A binder at this site has a mixed surface to match: greasy and aromatic side chains on the target's helices lie alongside polar groups and charges of both signs. Covering the greasy parts is favorable, but any polar group buried along the way needs a partner to replace the water it loses.

The target is 2-dehydropantoate 2-reductase from the Pseudomonas syringae group, and the binder is a nanobody. Nothing here was measured, and every structure and outcome is a computed prediction.

Target sequence: MANLQQARWQKLVWNVPYNGLSALLQTSTSQLMTDPDSQALIQALMDEVVQGAQACGHALPPGFAQHLFTVTQSMPDYRPSMYHDLVEKRPLELEAIYARPLAAALAAGFNMPRVRALYQALAFIDRANRSANEE

Starting nanobody: QVQLVESGGGLVQPGGSLRLSCAASGFTLSDYAVSWVRQAPGEGFEWVSSISKSGKTKDGDSAKGRFTTSRDDAKNTLYLQMSNLQPEDTGVYYCATILRDDSGEDVISWGQGTQVTVSS

In silico complex, binder last:
């Protein structure tokens, strides 16, 4: 339980902000990391995911979010899978990345309001794309 | 299974040299950009250098002029040649990349790291 759940929460610390924002803002990780407002939003989203994991009983290593942020800042440019899904009008992976973690954290008494806002914006786009693809 | 394994660290005197290796398995290293990062005890990660898919390198300020990153595609291995090492270079060195794992998820992958200690 702890290893599998903790591993999933660890991946979400990166996937929530970088998959979501790259898709929503139609940009790449390097572009997100060159702007102080998007940096602050990424860090806030990471902090919510870390706290959500803690609320669910899955404490992440100390400094884990800052680790990922710093390494990403040093990595070459990257467009996450959700960016490509949105560009190609494919279904977005919103259940695993957003809906389930949000529900789990809420059931444990923790709201992730910035994560929820990002999810809601992406869900609108996902529904619009699904409607356009149905014929 | 995607894996990165760092090696080649050790104890050296100031001014010495080391060559670190990063062996990749489960994916083709040259399909991705890869970075060397390091961490001193109790501190965050510091970027050392990166190599692009095409082989172009970029160096961090602390490594510029002293470290050379290269890649051997036949061995699926990345190298960091370090020269003129100083005590400030002490830390655990990791190679890191962002890739899709076997289940199709985006992940930052790095290995267990290799310890470099520069001490008189």
């Amino acid at each position: 339980m702890a290893n599998l759940q903790q591993a999933r929460w660890q991946k979400l610390v990166w996937n929530v902000p970088y998959n979501g924002l790259s898709a929503l803002l139609q940009t790449s990780t390097s572009q997100l990391m060159t702007d102080p407002d998007s940096q602050a939003l990424i860090q806030a989203l990471m902090d919510e995911v870390v706290q959500g994991a803690q609320a669910c009983g899955h404490a992440l290593p100390p400094g884990f979010a800052q680790h990922l942020f710093t390494v990403t800042q040093s990595m070459p440019d990257y467009r996450p899978s959700m960016y490509h899904d949105l560009v190609e009008k494919r279904p977005l992976e919103l259940e695993a990345i957003y809906a389930r973690p949000l529900a789990a954290a809420l059931a444990a008494g923790f709201n992730m309001p910035r994560v929820r806002a990002l999810y809601q914006a992406l869900a609108f786009i996902d529904r619009a794309n699904r409607s356009a693809n149905e014929e | 299974q995607v894996q990165l394994v760092e090696s080649g660290g050790g104890l050296v005197q100031p001014g010495g040299s080391l060559r670190l290796s990063c062996a990749a398995s489960g994916f083709t290293l040259s399909d991705y950009a890869v970075s060397w990062v390091r961490q001193a005890p109790g501190e965050g990660f510091e970027w050392v250098s990166s190599i692009s898919k095409s082989g172009k390198t970029k160096d961090g300020d602390s490594a510029k002029g002293r470290f050379t990153t290269s890649r051997d595609d036949a061995k699926n291995t990345l190298y960091l040649q370090m020269s003129n090492l100083q005590p400030e270079d002490t830390g655990v060195y990791y190679c890191a990349t962002i890739l899709r794992d076997d289940s199709g998820e985006d992940v930052i992958s790095w290995g267990q790291g290799t310890q470099v200690t520069v001490s008189s």

Residues are numbered sequentially along each chain, not by an antibody scheme. Every substitution is made in the binder, on the best design so far, called the baseline.

## Trial 1: Ala96→Phe

The binder's Ala96, in CDR3, only grazes the target's Val71 and Met75. Does the Ala96→Phe variant hold onto the target as well as before? No, its predicted hold is far weaker. No reliable pose emerges, perhaps because the ring needs more room than this spot offers.

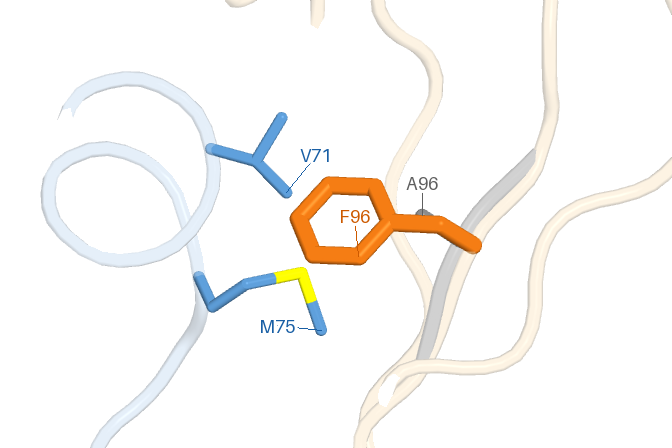
Ala96→Phe, laid onto the baseline pose near the target's Val71 and Met75, with the old side chain gray, the new one orange and target residues blue. Here and below, any dashes link polar atoms that lie close in one sampled model; only those that persist from model to model count as bonds in the text.

## Trial 2: Glu105→Ile

Glu105, in CDR3, forms a salt bridge with the target's Lys11 but also sits near the like charge of its Glu93. Does Glu105→Ile help or hurt? It hurts predicted binding, and the pose becomes uncertain. Isoleucine removes the repulsion but also the salt bridge, and probably offers little to such charged surroundings.

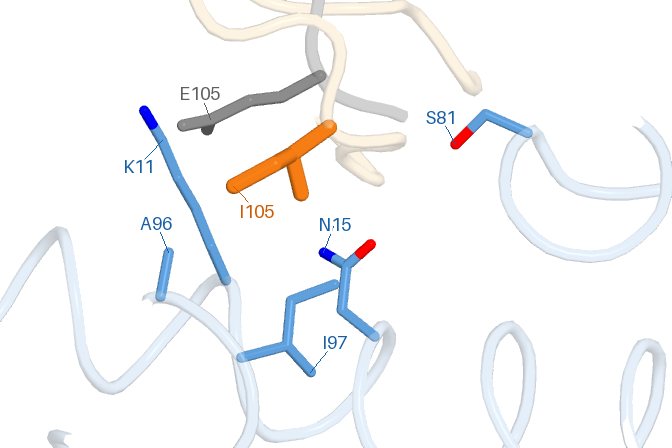
Glu105→Ile with the target's Lys11, Asn15, Ser81, Ala96 and Ile97.

## Trial 3: Asp106→Ile

Asp106, in CDR3, rests against the target's Trp14, Tyr78, Pro80 and Ser81. It hydrogen-bonds to Asn19, Tyr78, and both the side chain and backbone of Ser81. Does Asp106→Ile bind more tightly than the baseline? No, predicted binding is much weaker, with no dependable pose. A hydrocarbon side chain would leave those polar groups without their partner.

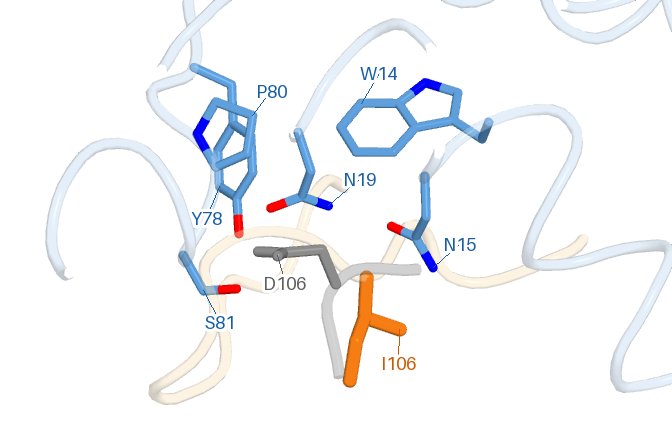
Asp106→Ile, laid onto the baseline pose among the target's Trp14, Asn19, Tyr78 and Ser81.

## Trial 4: Asp106→Thr

Asp106→Thr puts a hydroxyl in place of the same carboxylate that links the target's Asn19, Tyr78 and Ser81. Is this variant worth pursuing? No, it is expected to bind far worse, and its placement is unresolved. One hydroxyl on a short, branched side chain probably cannot serve so many partners.

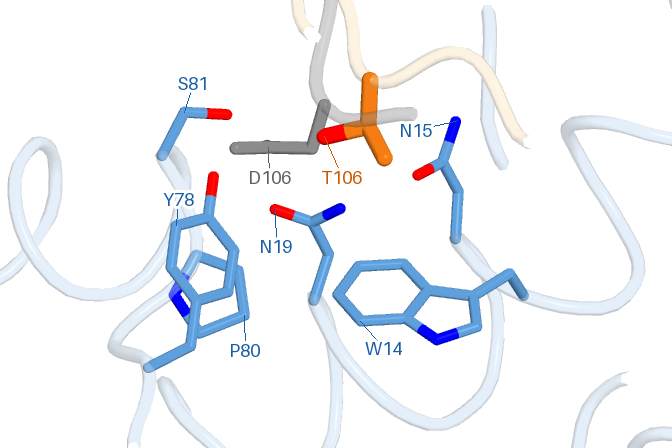
Asp106→Thr with the target's Trp14, Asn19, Tyr78 and Ser81.

## Trial 5: Glu105→Arg

Glu105→Arg reverses the charge that pairs with the target's Lys11 and lies near its Glu93. Does the variant keep its hold? Yes, and the predicted hold is better, so it becomes the baseline.

Arg105 lies against the target's Asn15. Elsewhere, the binder's Ser35 shifts its hydrogen bond from the backbone of target Ser74 to the side chain, and framework Phe45 gains a backbone hydrogen bond with target Gln66. A positive charge likely suits the neighborhood of Glu93, enough to outweigh the lost salt bridge.

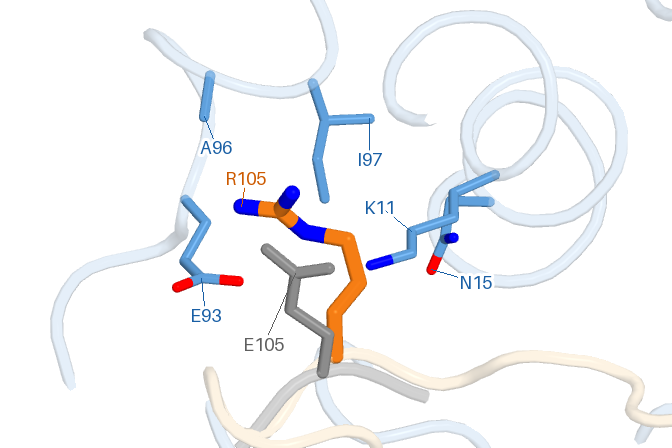
Glu105→Arg with the target's Lys11, Asn15, Glu93 and Ile97.

## Trial 6: Ile98→Leu

Ile98, in CDR3, nestles against the target's Trp14, Met75 and Tyr78. Does Ile98→Leu help or hurt? It helps in the prediction and is carried forward. Leu98 touches Trp14 and Tyr78, so added contacts do not explain the gain. Branching farther from the backbone may simply fit these rings better.

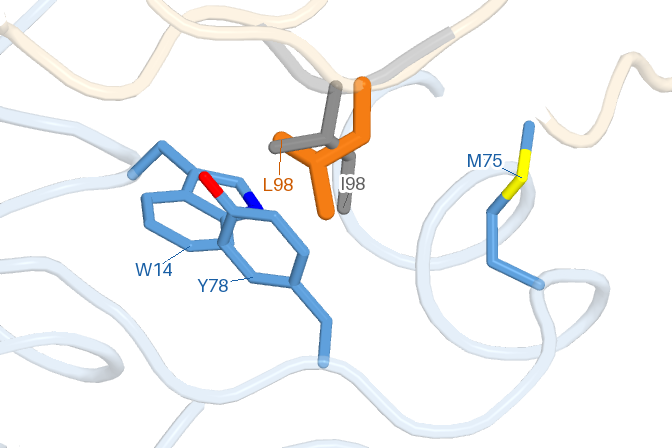
Ile98→Leu with the target's Trp14, Met75 and Tyr78.

## Trial 7: Ser35→Leu

Ser35, in CDR1, hydrogen-bonds to the target's Ser74. Does Ser35→Leu tighten binding? No, computed binding is far weaker.

Leu35 meets the target's Val71, Ser74 and Met75, and the binder's Val37 reaches target His67. However, the binder's Ser35 and Ser50 hydrogen bonds to Ser74 both vanish, and its Phe45 stops packing against target Gln66 and Thr70. The extra bulk seems to shift this face of the nanobody out of register.

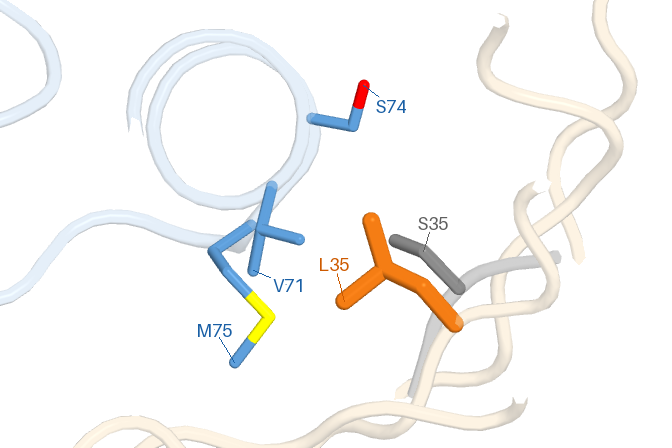
Ser35→Leu with the target's Val71, Ser74 and Met75.

## Trial 8: Leu98→Lys and Asp106→Asn

Leu98 leans on the target's Trp14 and Tyr78, while Asp106 bonds with its Asn15, Asn19, Tyr78 and Ser81. Is Leu98→Lys with Asp106→Asn worth pursuing? No, the pair is predicted to bind much worse and yields no trustworthy pose. Lysine may bury a charge, and asparagine trades an accepting oxygen for a donor, but their effects cannot be separated.

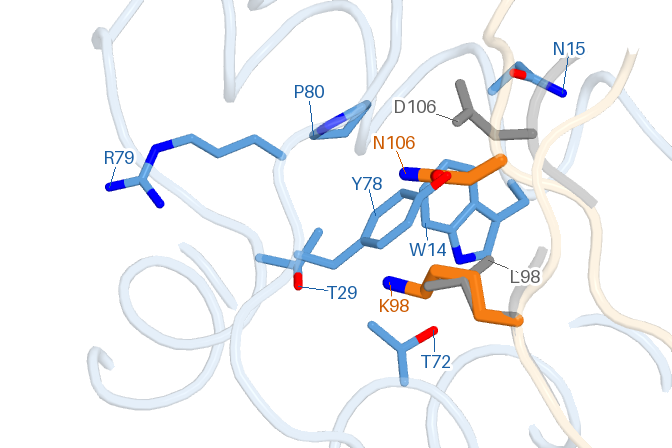
Leu98→Lys and Asp106→Asn, laid onto the baseline pose near the target's Trp14, Asn15, Tyr78 and Pro80.

## Trial 9: Asp101→Ala

Asp101, in CDR3, makes the baseline's remaining salt bridge with the target's Lys11. Does Asp101→Ala hold on as well? No, the modelled hold is far poorer and the pose is uncertain. That charge pair probably helps anchor the loop.

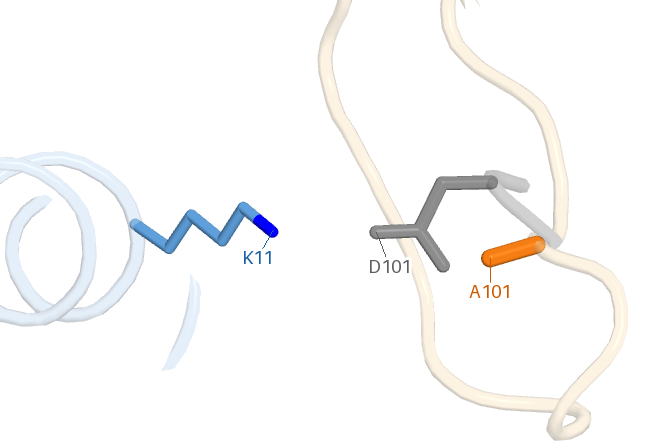
Asp101→Ala with the target's Lys11.

## Trial 10: Arg105→Ser

In the current baseline, Arg105 forms a salt bridge with the target's Glu93. Does Arg105→Ser help or hurt? It hurts predicted binding.

Ser105 only brushes the target's Lys11 and Asn15. The binder gains some packing on target Val71 and Met75 but loses hydrogen bonds to Ser74 and Gln66. Serine presumably lacks both the reach and the charge to engage Glu93.

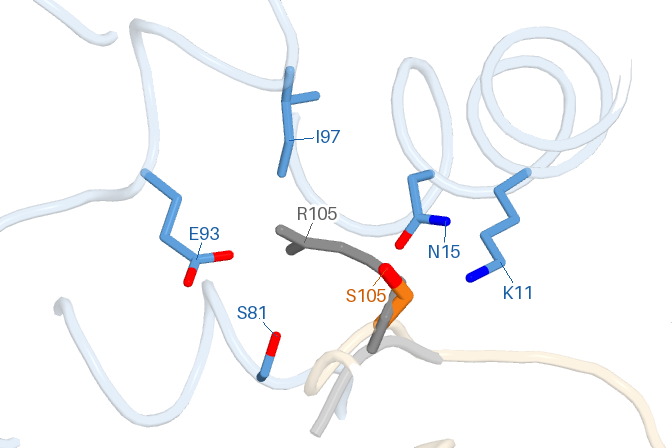
Arg105→Ser with the target's Lys11, Asn15, Ser81 and Glu93.

## Trial 11: Gly104→Asp

Gly104, in CDR3, makes only glancing contact with the target's Ser81. Does Gly104→Asp bind more tightly? No, it is expected to bind far more weakly. Asp104 just skims the target's Glu93, and the binder's hydrogen bonds to Ser74 from Ser35 and to Gln66 from Phe45 disappear. Like charges may repel, or the loop may need glycine's flexibility.

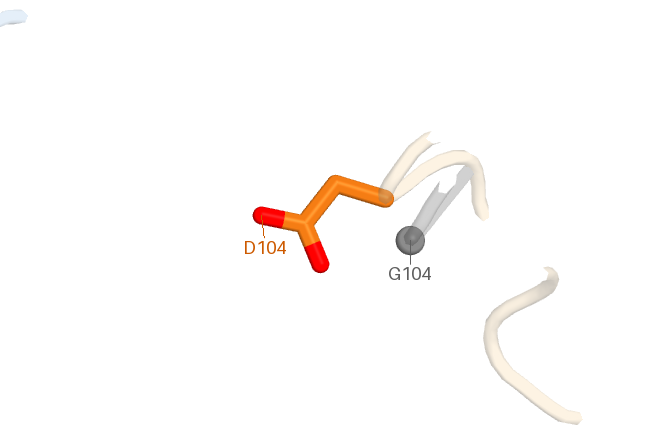
Gly104→Asp, with no target residue close enough to be drawn.

## Trial 12: Asp106→Glu

Asp106 sits against the target's Trp14, Tyr78 and Pro80, bonding to Asn19, Tyr78 and Ser81 and, through its own backbone, to Asn15. Is Asp106→Glu worth pursuing? Yes, it is predicted to bind better and becomes the baseline.

Glu106 keeps all those contacts. The binder's Arg100 trades packing on target Ser81 for a hydrogen bond to Tyr78, and its Asp101 packs against target Lys11. The extra methylene may let the carboxylate reach its partners with the loop more comfortably seated.

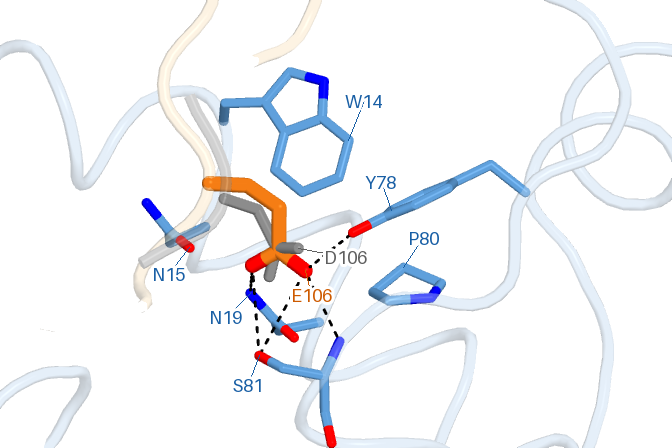
Asp106→Glu with the target's Trp14, Asn15, Asn19, Tyr78 and Ser81.

## Trial 13: Ile108→Val

Ile108, in CDR3, covers the target's Trp14, Leu68 and Val71. Does Ile108→Val hold on as well as before? Yes, about as well in the prediction, and the baseline keeps isoleucine. Valine touches the same residues, suggesting that the extra carbon adds little.

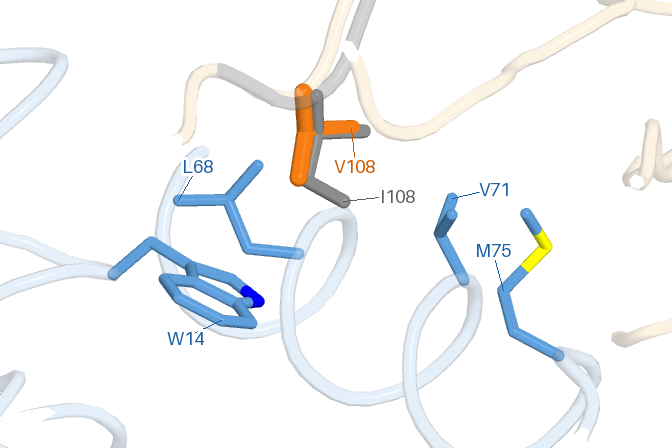
Ile108→Val with the target's Trp14, Leu68, Val71 and Met75.

## Trial 14: Leu98→Asn

Leu98 now contacts the target's Trp14, Met75 and Tyr78. Does Leu98→Asn help or hurt? It hurts predicted binding badly. Asn98 retains only Met75, although the binder's Arg100 now packs against Tyr78. A polar amide is probably a poor cover for the two aromatic rings.

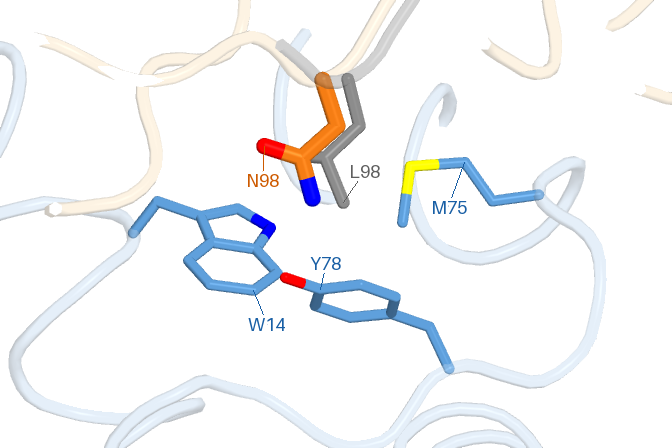
Leu98→Asn with the target's Trp14, Met75 and Tyr78.

## Trial 15: Ser52→Asp and Val107→Tyr

Ser52, in CDR2, has no lasting contact with the target, while Val107, in CDR3, rests on its Lys11. Does Ser52→Asp with Val107→Tyr bind more tightly? Yes, predicted binding is tighter, and both are carried forward. Asp52 lightly touches the target's Pro76, and Tyr107 stays on Lys11. A ring can lie favorably along a lysine, but neither substitution is tested alone, so neither can take the credit.

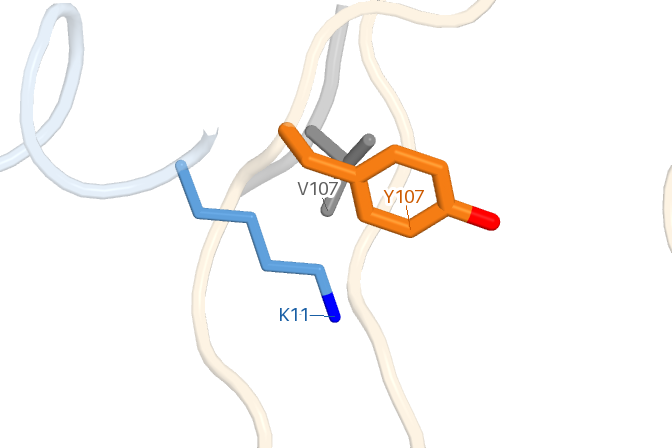
Val107→Tyr with the target's Lys11.

## Trial 16: Leu98→Ile and Ile108→Phe

Leu98 sits on the target's Trp14 and Tyr78, and Ile108 on its Trp14, Leu68 and Val71. Is Leu98→Ile with Ile108→Phe worth pursuing? No, computed binding is far worse.

Ile98 exchanges Tyr78 for Val71, while Phe108 leaves Trp14 and adds the target's Phe64 and His67. The binder's Trp110 loses target Leu68, and its Phe45 loses Thr70. The ring may crowd its neighbors, but isoleucine already fared worse than leucine at 98, so both could contribute.

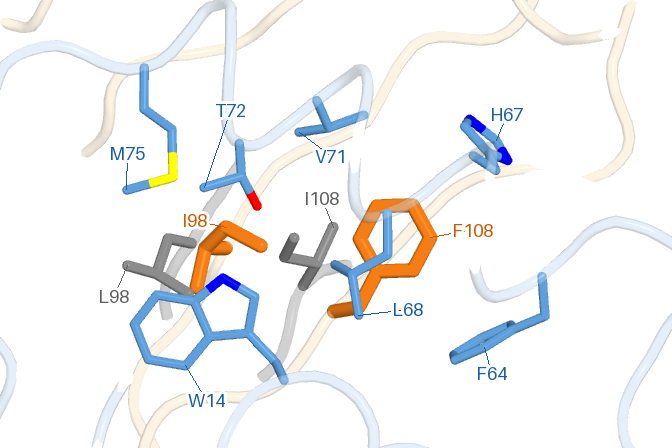
Leu98→Ile and Ile108→Phe with the target's Trp14, Phe64, His67, Leu68 and Val71.

## What the target asks of a binder

The best design comes from trial 15 and carries Ser52→Asp, Ile98→Leu, Glu105→Arg, Asp106→Glu and Val107→Tyr. It is predicted to bind far better than the starting nanobody, with a confidently modelled interface.

Final nanobody: QVQLVESGGGLVQPGGSLRLSCAASGFTLSDYAVSWVRQAPGEGFEWVSSIDKSGKTKDGDSAKGRFTTSRDDAKNTLYLQMSNLQPEDTGVYYCATLLRDDSGREYISWGQGTQVTVSS

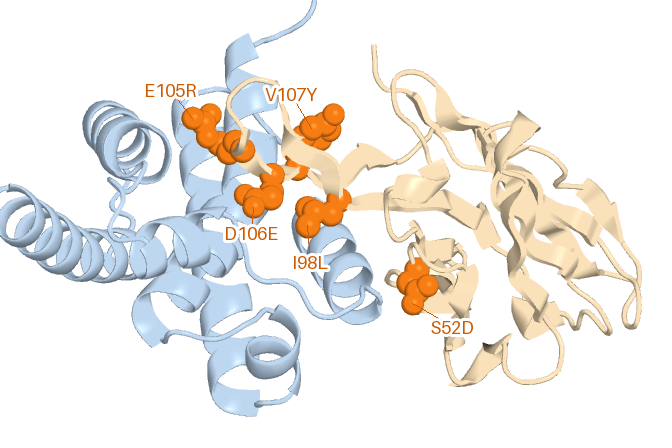
The final complex, with the target pale blue, the binder pale orange and the side chains that differ from the start as orange spheres.

The predictions favor an interface centered on CDR3. Binder position 106 wants a carboxylate, preferably glutamate, for the target's Asn19, Tyr78 and Ser81. Charges do best matched locally, with Asp101 facing the target's Lys11 and Arg105 facing its Glu93. Around the target's Trp14, medium aliphatic side chains are favored: leucine at 98, and isoleucine or valine at 108. Asp52 and Tyr107 are supported only as a pair.

Beyond that loop, the binder's Ser35 and Ser50 hydrogen-bond to target Ser74, while framework Phe45, Trp47 and Trp110 cover the helical stretch from Phe64 to Ser74. The predictions argue against bulk at 35 or 96, a polar residue at 98, aspartate in place of Gly104, and removing the charge at 101, 105 or 106.